Client: The target is a dITP/XTP pyrophosphatase from Myxococcota, possibly just one domain of it, and the binder is a 68-residue minibinder.

Target sequence: MSRRLVLATSNPHKVTELAVIVRAAGLPLTVCSARSLGPAPEVAEDQGSFEAHARLKALTIAEWLRSRGEPGTTLVLADDSGICVEALDGAPGVDSAYFAGPQADDAANNARLVAELNARGLDRSPAYYLCVLALTRVDGAPIAGADEAVRLFTGRWDGTVRTTPRGSGGFGYDPYFWPTGSDRSSAELPPAEKNALSHRGRATAQLLAALPAVLAC

Starting design: MEEFSEEEEEEVYIYARAFILWMLEKGDFEEIEEFLKKQLKREDYSEARKRFLRRLLKVLREERRARR

Computed backbone of the complex, before any changes:
């Protein structure tokens, strides 16, 4: 029987993408979302770091699954991602999805980014995207490659944000972000190039490299 | 039947390339190629796992050619 890998996300695209990759990599895992298993708890996003947020999400979902009788060997994966802008002292950082408020969409968040840069007399700033993945077991046993119950994988994508957008691809802040060494915004990159170089791609590569050892336990 | 749709094949390619680029941050093309070839000789790997390793090797070679 294949072990479960439960994603602490309601985004069905994230579940589908990881399921395809896990299957293609020949890993004996069944990928599903926490919501597919029941009324998953909401996790407060009031921590000061991506690592703390990702860890809290993973542990909260693992505890919830344990209370529902999920096998102890089931794996839980959570993520926390965002953009950090140097001129804004790292903002929006952990608040990237809510930069323009609790109901913000991408357009509102990007408008706030531009306004904050304009208020400082800047048309650009060094910036980076960050993705932290947190992996844990439902039973809380140590994860191979870590000294504790949670193993973190971190991907970083350096670049520059600008106040004038280009491109229509991608999502979020992508029209405003120029990867280091690129003459195109991340919204102008072909999906294969963008996603292979991105913070999420880098973190996922590390996860995929670690999973065989994790599954051997 | 290990058949992937065109969209799924694109996703697999993306992550295979991400994996290769991450390995290249740590090693050079020759070291990575030798490692992948060694992994392909393992008898305890499933056919699906070997197919993935062959895909990684193909992507590595493509990346090498693109940088020349």
């Amino acid at each position: 029987m294949s072990r479960r890998l439960v994603l602490a996300t309601s985004n069905p695209h994230k579940v589908t993408e990881l399921a395809v990759i896990v299957r293609a990599a020949g890993l004996p895992l069944t990928v599903c979302s926490a919501r597919s298993l029941g009324p998953a708890p909401e996790v407060a996003e009031d921590q000061g770091s991506f690592e703390a947020h990702a860890r809290l999400k993973a542990l909260t979902i693992a505890e919830w699954l344990r209370s529902r009788g999920e096998p102890g060997t089931t794996l839980v994966l959570a993520d926390d991602s965002g953009i950090c802008v140097e001129a804004l002292d790292g903002a929006p950082g952990v608040d990237s999805a809510y930069f323009a408020g609790p109901q913000a969409d991408d357009a509102a968040n990007n408008a706030r980014l531009v306004a904050e840069l304009n208020a400082r007399g800047l048309d650009r700033s060094p910036a980076y995207y960050l993705c932290v993945l947190a992996l844990t077991r439902v039973d809380g046993a140590p994860i191979a490659g870590a000294d504790e119950a949670v193993r973190l994988f971190t991907g970083r994508w350096d670049g520059t944000v600008r106040t004038t957008p280009r491109g229509s691809g991608g999502f979020g802040y992508d029209p405003y972000f120029w990867p280091t060494g690129s003459d195109r915004s991340s919204a102008e990159l072909p999906p294969a190039e963008k996603n292979a170089l991105s913070h999420r791609g880098r973190a996922t590569a590390q996860l995929l490299a670690a999973l065989p050892a994790v599954l051997a336990c | 039947m290990e058949e992937f749709s065109e969209e799924e094949e694109e996703e697999v390619y993306i992550y295979a390339r991400a994996f290769i680029l991450w390995m290249l941050e740590k090693g050079d093309f020759e070291e990575i190629e030798e490692f992948l070839k060694k992994q392909l000789k393992r008898e305890d790997y499933s056919e699906a796992r070997k197919r993935f390793l062959r895909r990684l090797l193909k992507v590595l070679r493509e990346e090498r050619r693109a940088r020349r």

How does the binder sit?

Consultant: All the structures and binding outcomes here are computed, and none is measured. The binder lays its first helix across two helical stretches of the target. Binder F4, E8 and V12 meet the stretch carrying target V20, R23 and A24. Binder I14, A18, L21 and W22 follow the other, from target A192 to A209, while Y15 spans both. From the binder's third helix, R49 and F52 reach target A25. Much of this surface is nonpolar and rich in alanine.

Client: What does E to V at position 10 do?

Consultant: Binder E10, in the first helix, only grazes target A192. The swap is predicted to be tolerated, with no real change. Valine finds no lasting contact, so the glutamate probably contributes little. The starting design remains the baseline.

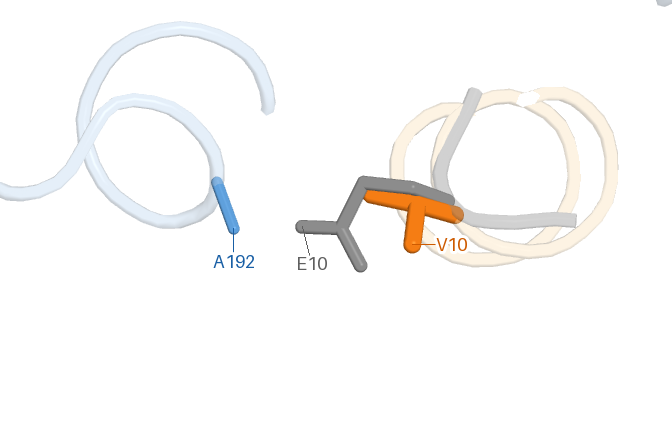
E to V at position 10 beside target A192, with the old side chain gray, the new one orange and target residues blue. Each close-up shows one of several predicted models, with close polar atoms joined by dashes; only those that persist from model to model count as bonds in the text.

Client: And L to K at position 21?

Consultant: Binder L21 rests against target A196 and L197. Lysine there is predicted to be damaging, so it is dropped. It reaches the same residues, while binder R17 loses target A196 and binder F19 gains target A205. A charged tip may suit this nonpolar patch less well than leucine does.

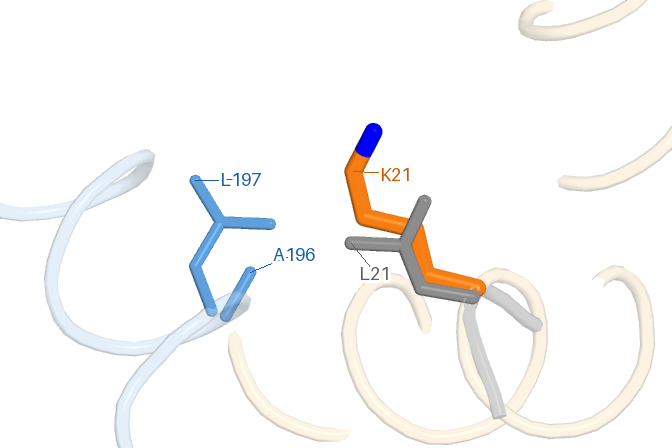
L to K at position 21, with target A196 and L197.

Client: What about E to Y at position 10 with R to F at position 49?

Consultant: Binder E10 skims target A192, and R49 hydrogen-bonds to the backbone of target A25. This design is predicted to be severely damaging, and no reliable bound arrangement emerges. Phenylalanine cannot make that hydrogen bond, a plausible cause, though the tyrosine may share the blame.

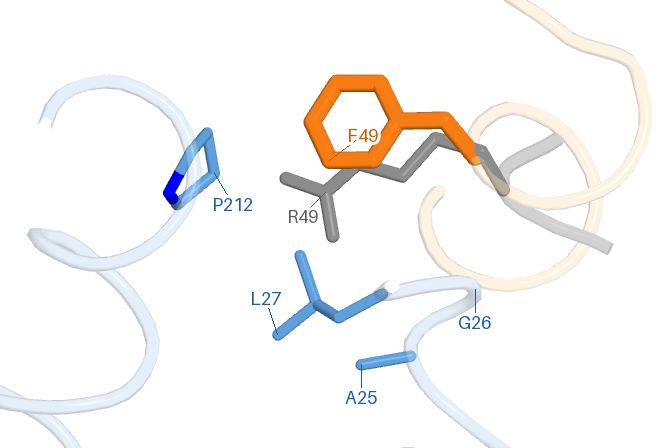
R to F at position 49, laid onto the earlier design's pose, with target A25, G26, L27 and P212.

Client: How about E to D at position 11 and A to H at position 18?

Consultant: Binder E11 lies against target E17, close to a like charge, and A18 sits on target A196 and G201. Together the swaps are predicted to be highly damaging, leaving the binder's placement uncertain. Aspartate keeps the negative charge, and histidine may be too bulky where the helices come so close. Their effects cannot be separated.

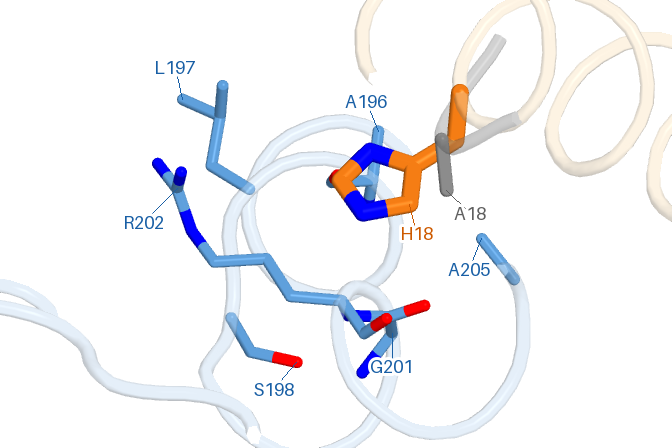
A to H at position 18, with target residues including A196, G201 and A205.

Client: Suppose we take Y to W at position 13 and A to P at position 18.

Consultant: Binder Y13 touches target A192, and A18 again faces target A196 and G201. The pair is predicted to be severely damaging, with no trustworthy model of the complex. Proline lacks the backbone NH needed for helical hydrogen bonding and could distort the main binding helix, although the tryptophan is not cleared.

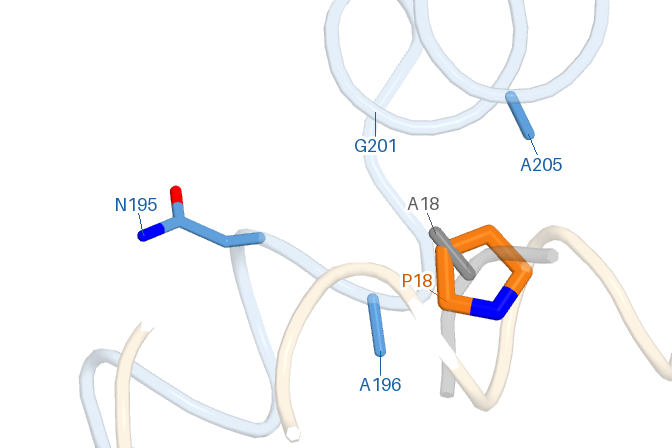
A to P at position 18, with target N195, A196, G201 and A205.

Client: What happens with I to F at position 14 and R to M at position 17?

Consultant: Binder I14 contacts target A192 and N195, and R17 leans on target A196. This combination is predicted to be very damaging, and the binder has no dependable position. An aromatic ring may crowd the target helix, or the arginine may be missed. The baseline is still the starting design.

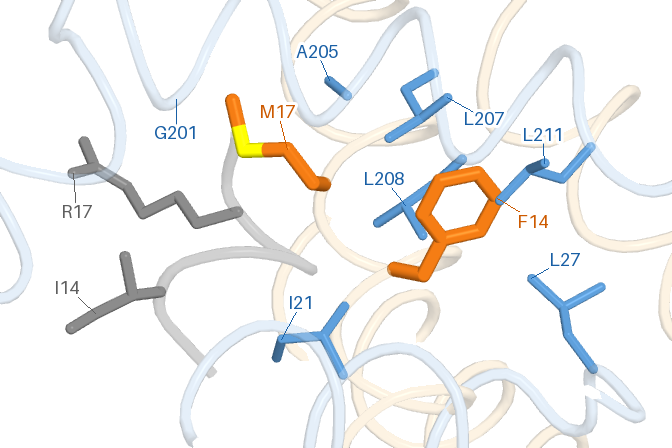
I to F at position 14 and R to M at position 17, laid onto the earlier design's pose, with target residues including I21, G201, A205 and L208.

Client: And E to R at position 10?

Consultant: The glutamate has only its faint touch on target A192. Reversing the charge is predicted to be tolerated, leaving things about level, and the baseline stays. Like valine, arginine makes no stable contact, which suggests a peripheral position.

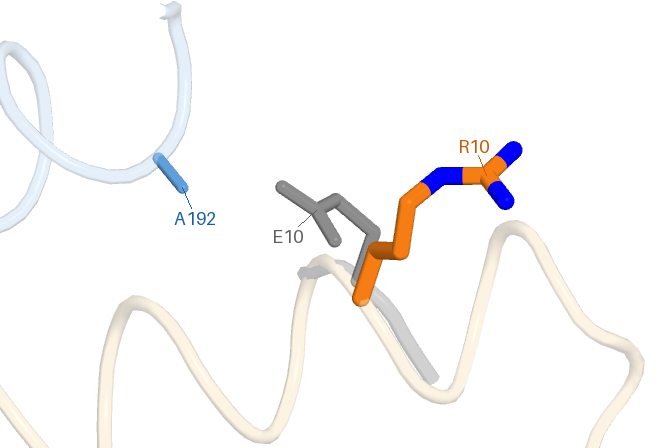
E to R at position 10, near target A192.

Client: What of W to V at position 22 with F to W at position 52?

Consultant: Binder W22 lies on target Q206 and A209, and F52 covers target A24 and A25. The design is predicted to be advantageous and becomes the baseline. V22 now meets target R202 and A205, while W52 keeps the phenylalanine's partners. Valine may let the helices nest better, and tryptophan may cover the alanines more fully, but neither can be credited alone.

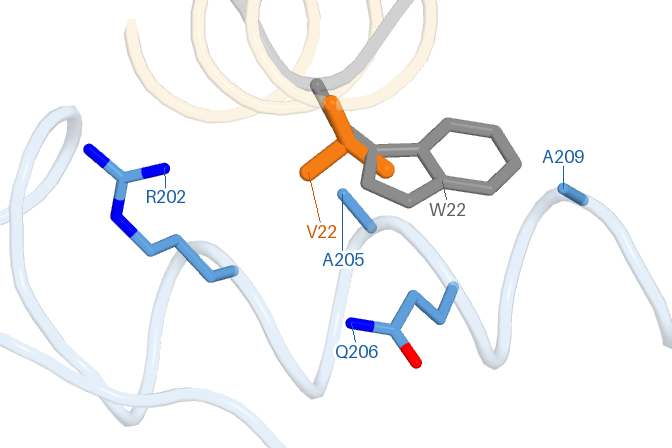
W to V at position 22, with target R202, A205, Q206 and A209.

Client: How does E to L at position 11 fare?

Consultant: In the baseline, binder E11 still sits near the negative charge of target E17. Leucine is predicted to be advantageous, and it is carried forward. It nestles against target E17, V20 and I21. The likely benefit is that it removes a repulsion and adds hydrophobic packing, neither of which the earlier aspartate offers.

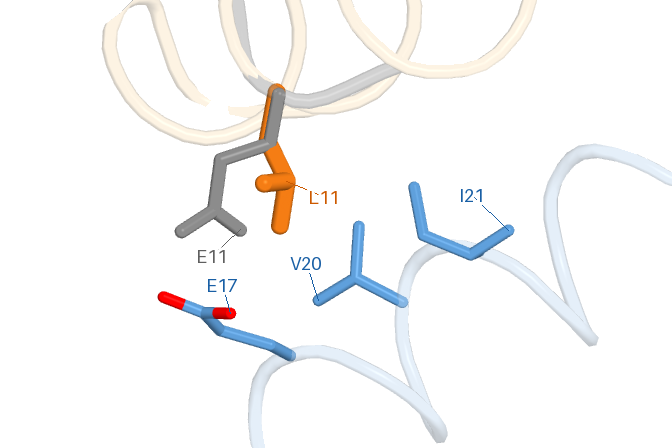
E to L at position 11, with target E17, V20 and I21.

Client: What about E to S at position 2 and R to D at position 49?

Consultant: Binder E2, in the opening loop, forms a salt bridge with target R23, and R49 bonds to the backbone of target A25. Replacing both is predicted to be severely damaging, with no convincing docking. Serine cannot form the salt bridge, and aspartate is a poor partner for a backbone carbonyl. This echoes the design with F49, though R49 is not changed alone in either.

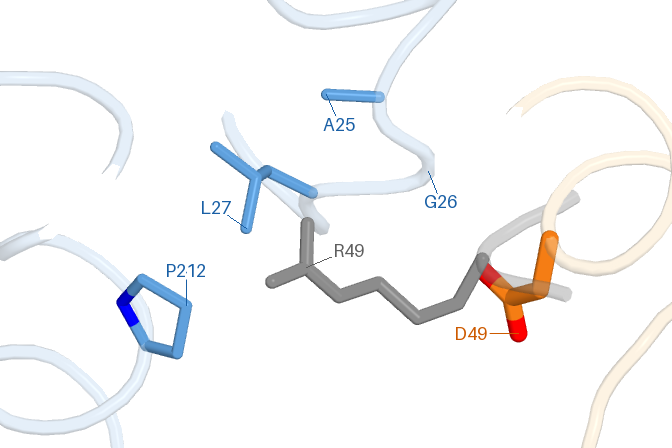
R to D at position 49, with target A25, G26, L27 and P212.

Client: And F to Y at position 4 with A to L at position 18?

Consultant: Binder F4 lies over target V20, R23 and A24, while A18 touches target A196. These swaps are predicted to be damaging and are not kept. Y4 loses target R23. L18 spreads onto target G201, R202 and A205, while binder V22 loses A205 and R49 gains target G26. Leucine may wedge the helices apart despite its extra contacts, though the tyrosine could also be responsible.

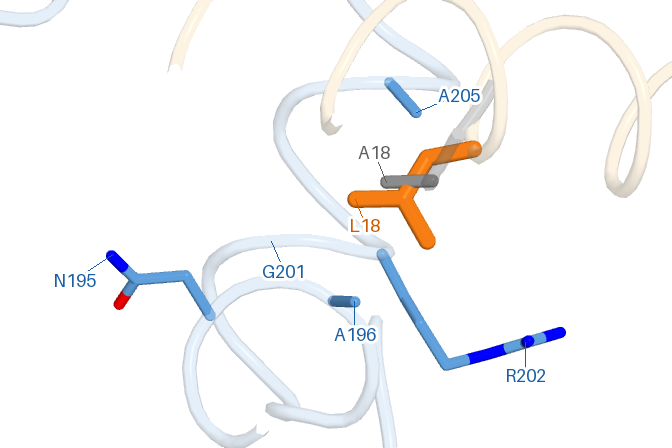
A to L at position 18, with target residues including A196, G201, R202 and A205.

Client: What comes of I to S at position 14 and I to T at position 32?

Consultant: Binder I14 now touches target A192, N195 and A196, whereas I32, in the second helix, has no regular target partner. The pair is predicted to be advantageous, giving a new baseline. S14 keeps A192 and N195, and T32 stays off the interface. Binder Y15 gains target N195 and A18 regains target G201, though E8 loses a salt bridge with target R23. A smaller residue at 14 may let the helix settle closer, consistent with the phenylalanine design, but T32 could contribute indirectly.

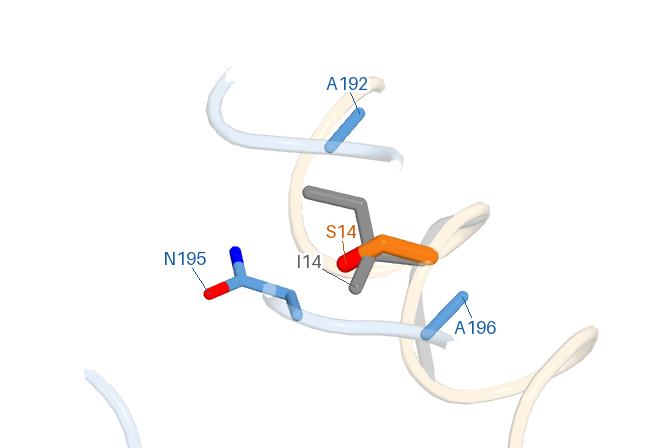
I to S at position 14, with target A192, N195 and A196.

Client: How about R to M at position 17 with V to G at position 22?

Consultant: Binder R17 rests on target A196, and V22 on target R202 and A205. The change is predicted to be damaging, so the baseline holds. M17 still reaches A196, but G22 loses hold of the target. Glycine probably leaves a gap and loosens the helix. Methionine remains suspect too, since it also appears in the design with F14.

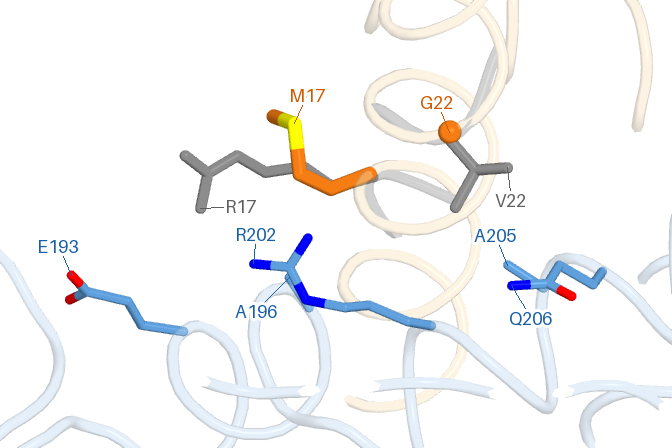
R to M at position 17 and V to G at position 22, with target residues including A196, R202 and A205.

Client: And A to Q at position 48?

Consultant: Binder A48, in the third helix, brushes target A24 and G26. Glutamine is predicted to be tolerated, without clear gain, and is not adopted. It adds only a glancing touch on target R23, probably too little to matter.

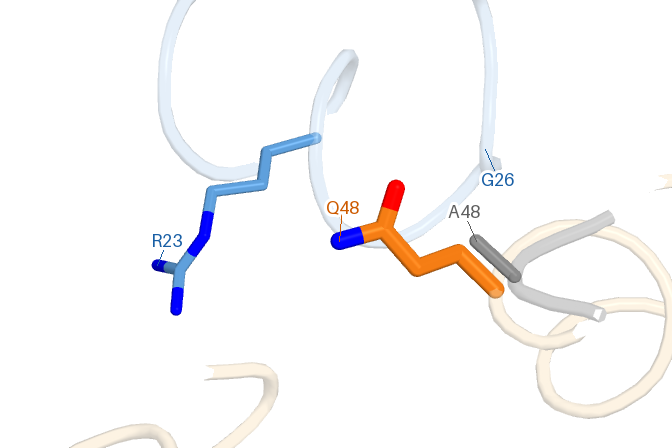
A to Q at position 48, with target R23 and G26.

Client: What does K to E at position 58 do?

Consultant: Binder K58, also in the third helix, has no persistent target contact. The swap is predicted to be tolerated and essentially neutral, so the baseline stands. E58 stays clear of the target too, and binder R49 picks up target G26 with no evident benefit.

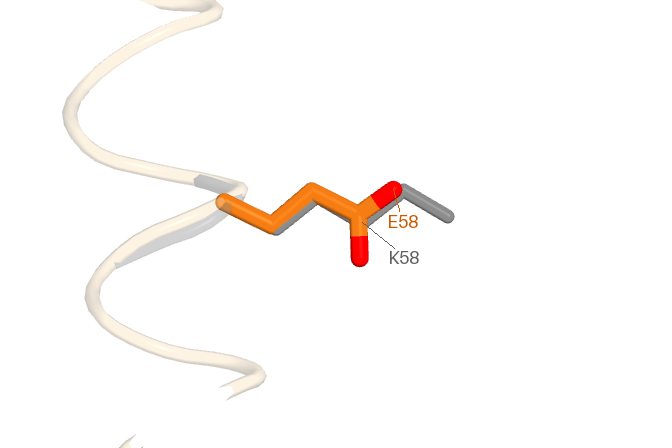
K to E at position 58, with no target residue close enough to be drawn.

Client: Which design is best overall?

Consultant: The one carrying L11, S14, V22, T32 and W52. It is predicted to bind far better than the starting design, and its interface is modelled with confidence.

Final design: MEEFSEEEEELVYSYARAFILVMLEKGDFEETEEFLKKQLKREDYSEARKRWLRRLLKVLREERRARR

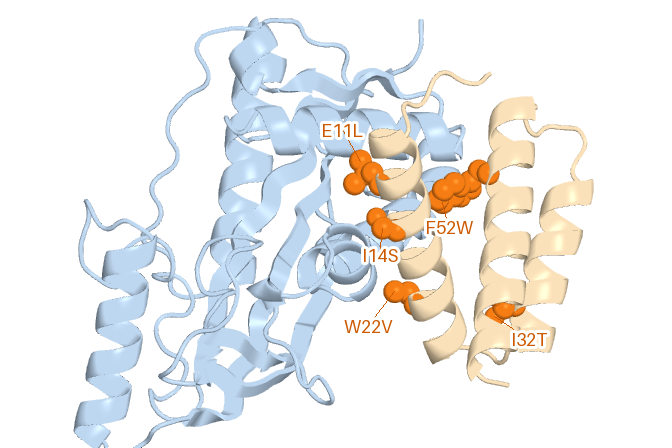
The whole final complex, with the target pale blue, the binder pale orange and side chains that differ from the start as orange spheres.

Client: So what does this target want from a binder?

Consultant: The predictions favor an unbroken helix with nonpolar side chains sized to fit. The clearest single lesson is leucine at binder position 11, against target E17, V20 and I21, in place of an acid. Along target A192 to A205, they favor compact residues: serine at 14, alanine at 18 and valine at 22, although that evidence comes from paired swaps.

Binder aromatics supply broader cover, with F4 on target V20, R23 and A24, Y15 between target I21 and T204, F19 on target L208 and A209, and W52 on target A24 and A25. The favored design also keeps binder R17 on target A196, R49's hydrogen bond to target A25, and E25's salt bridge with target R202.

The predictions argue against lysine at binder position 21 and, less certainly, against bulk at 14 or 18, proline at 18, glycine at 22, and losing R17 or R49. The single swaps at 10, 48 and 58 make little predicted difference.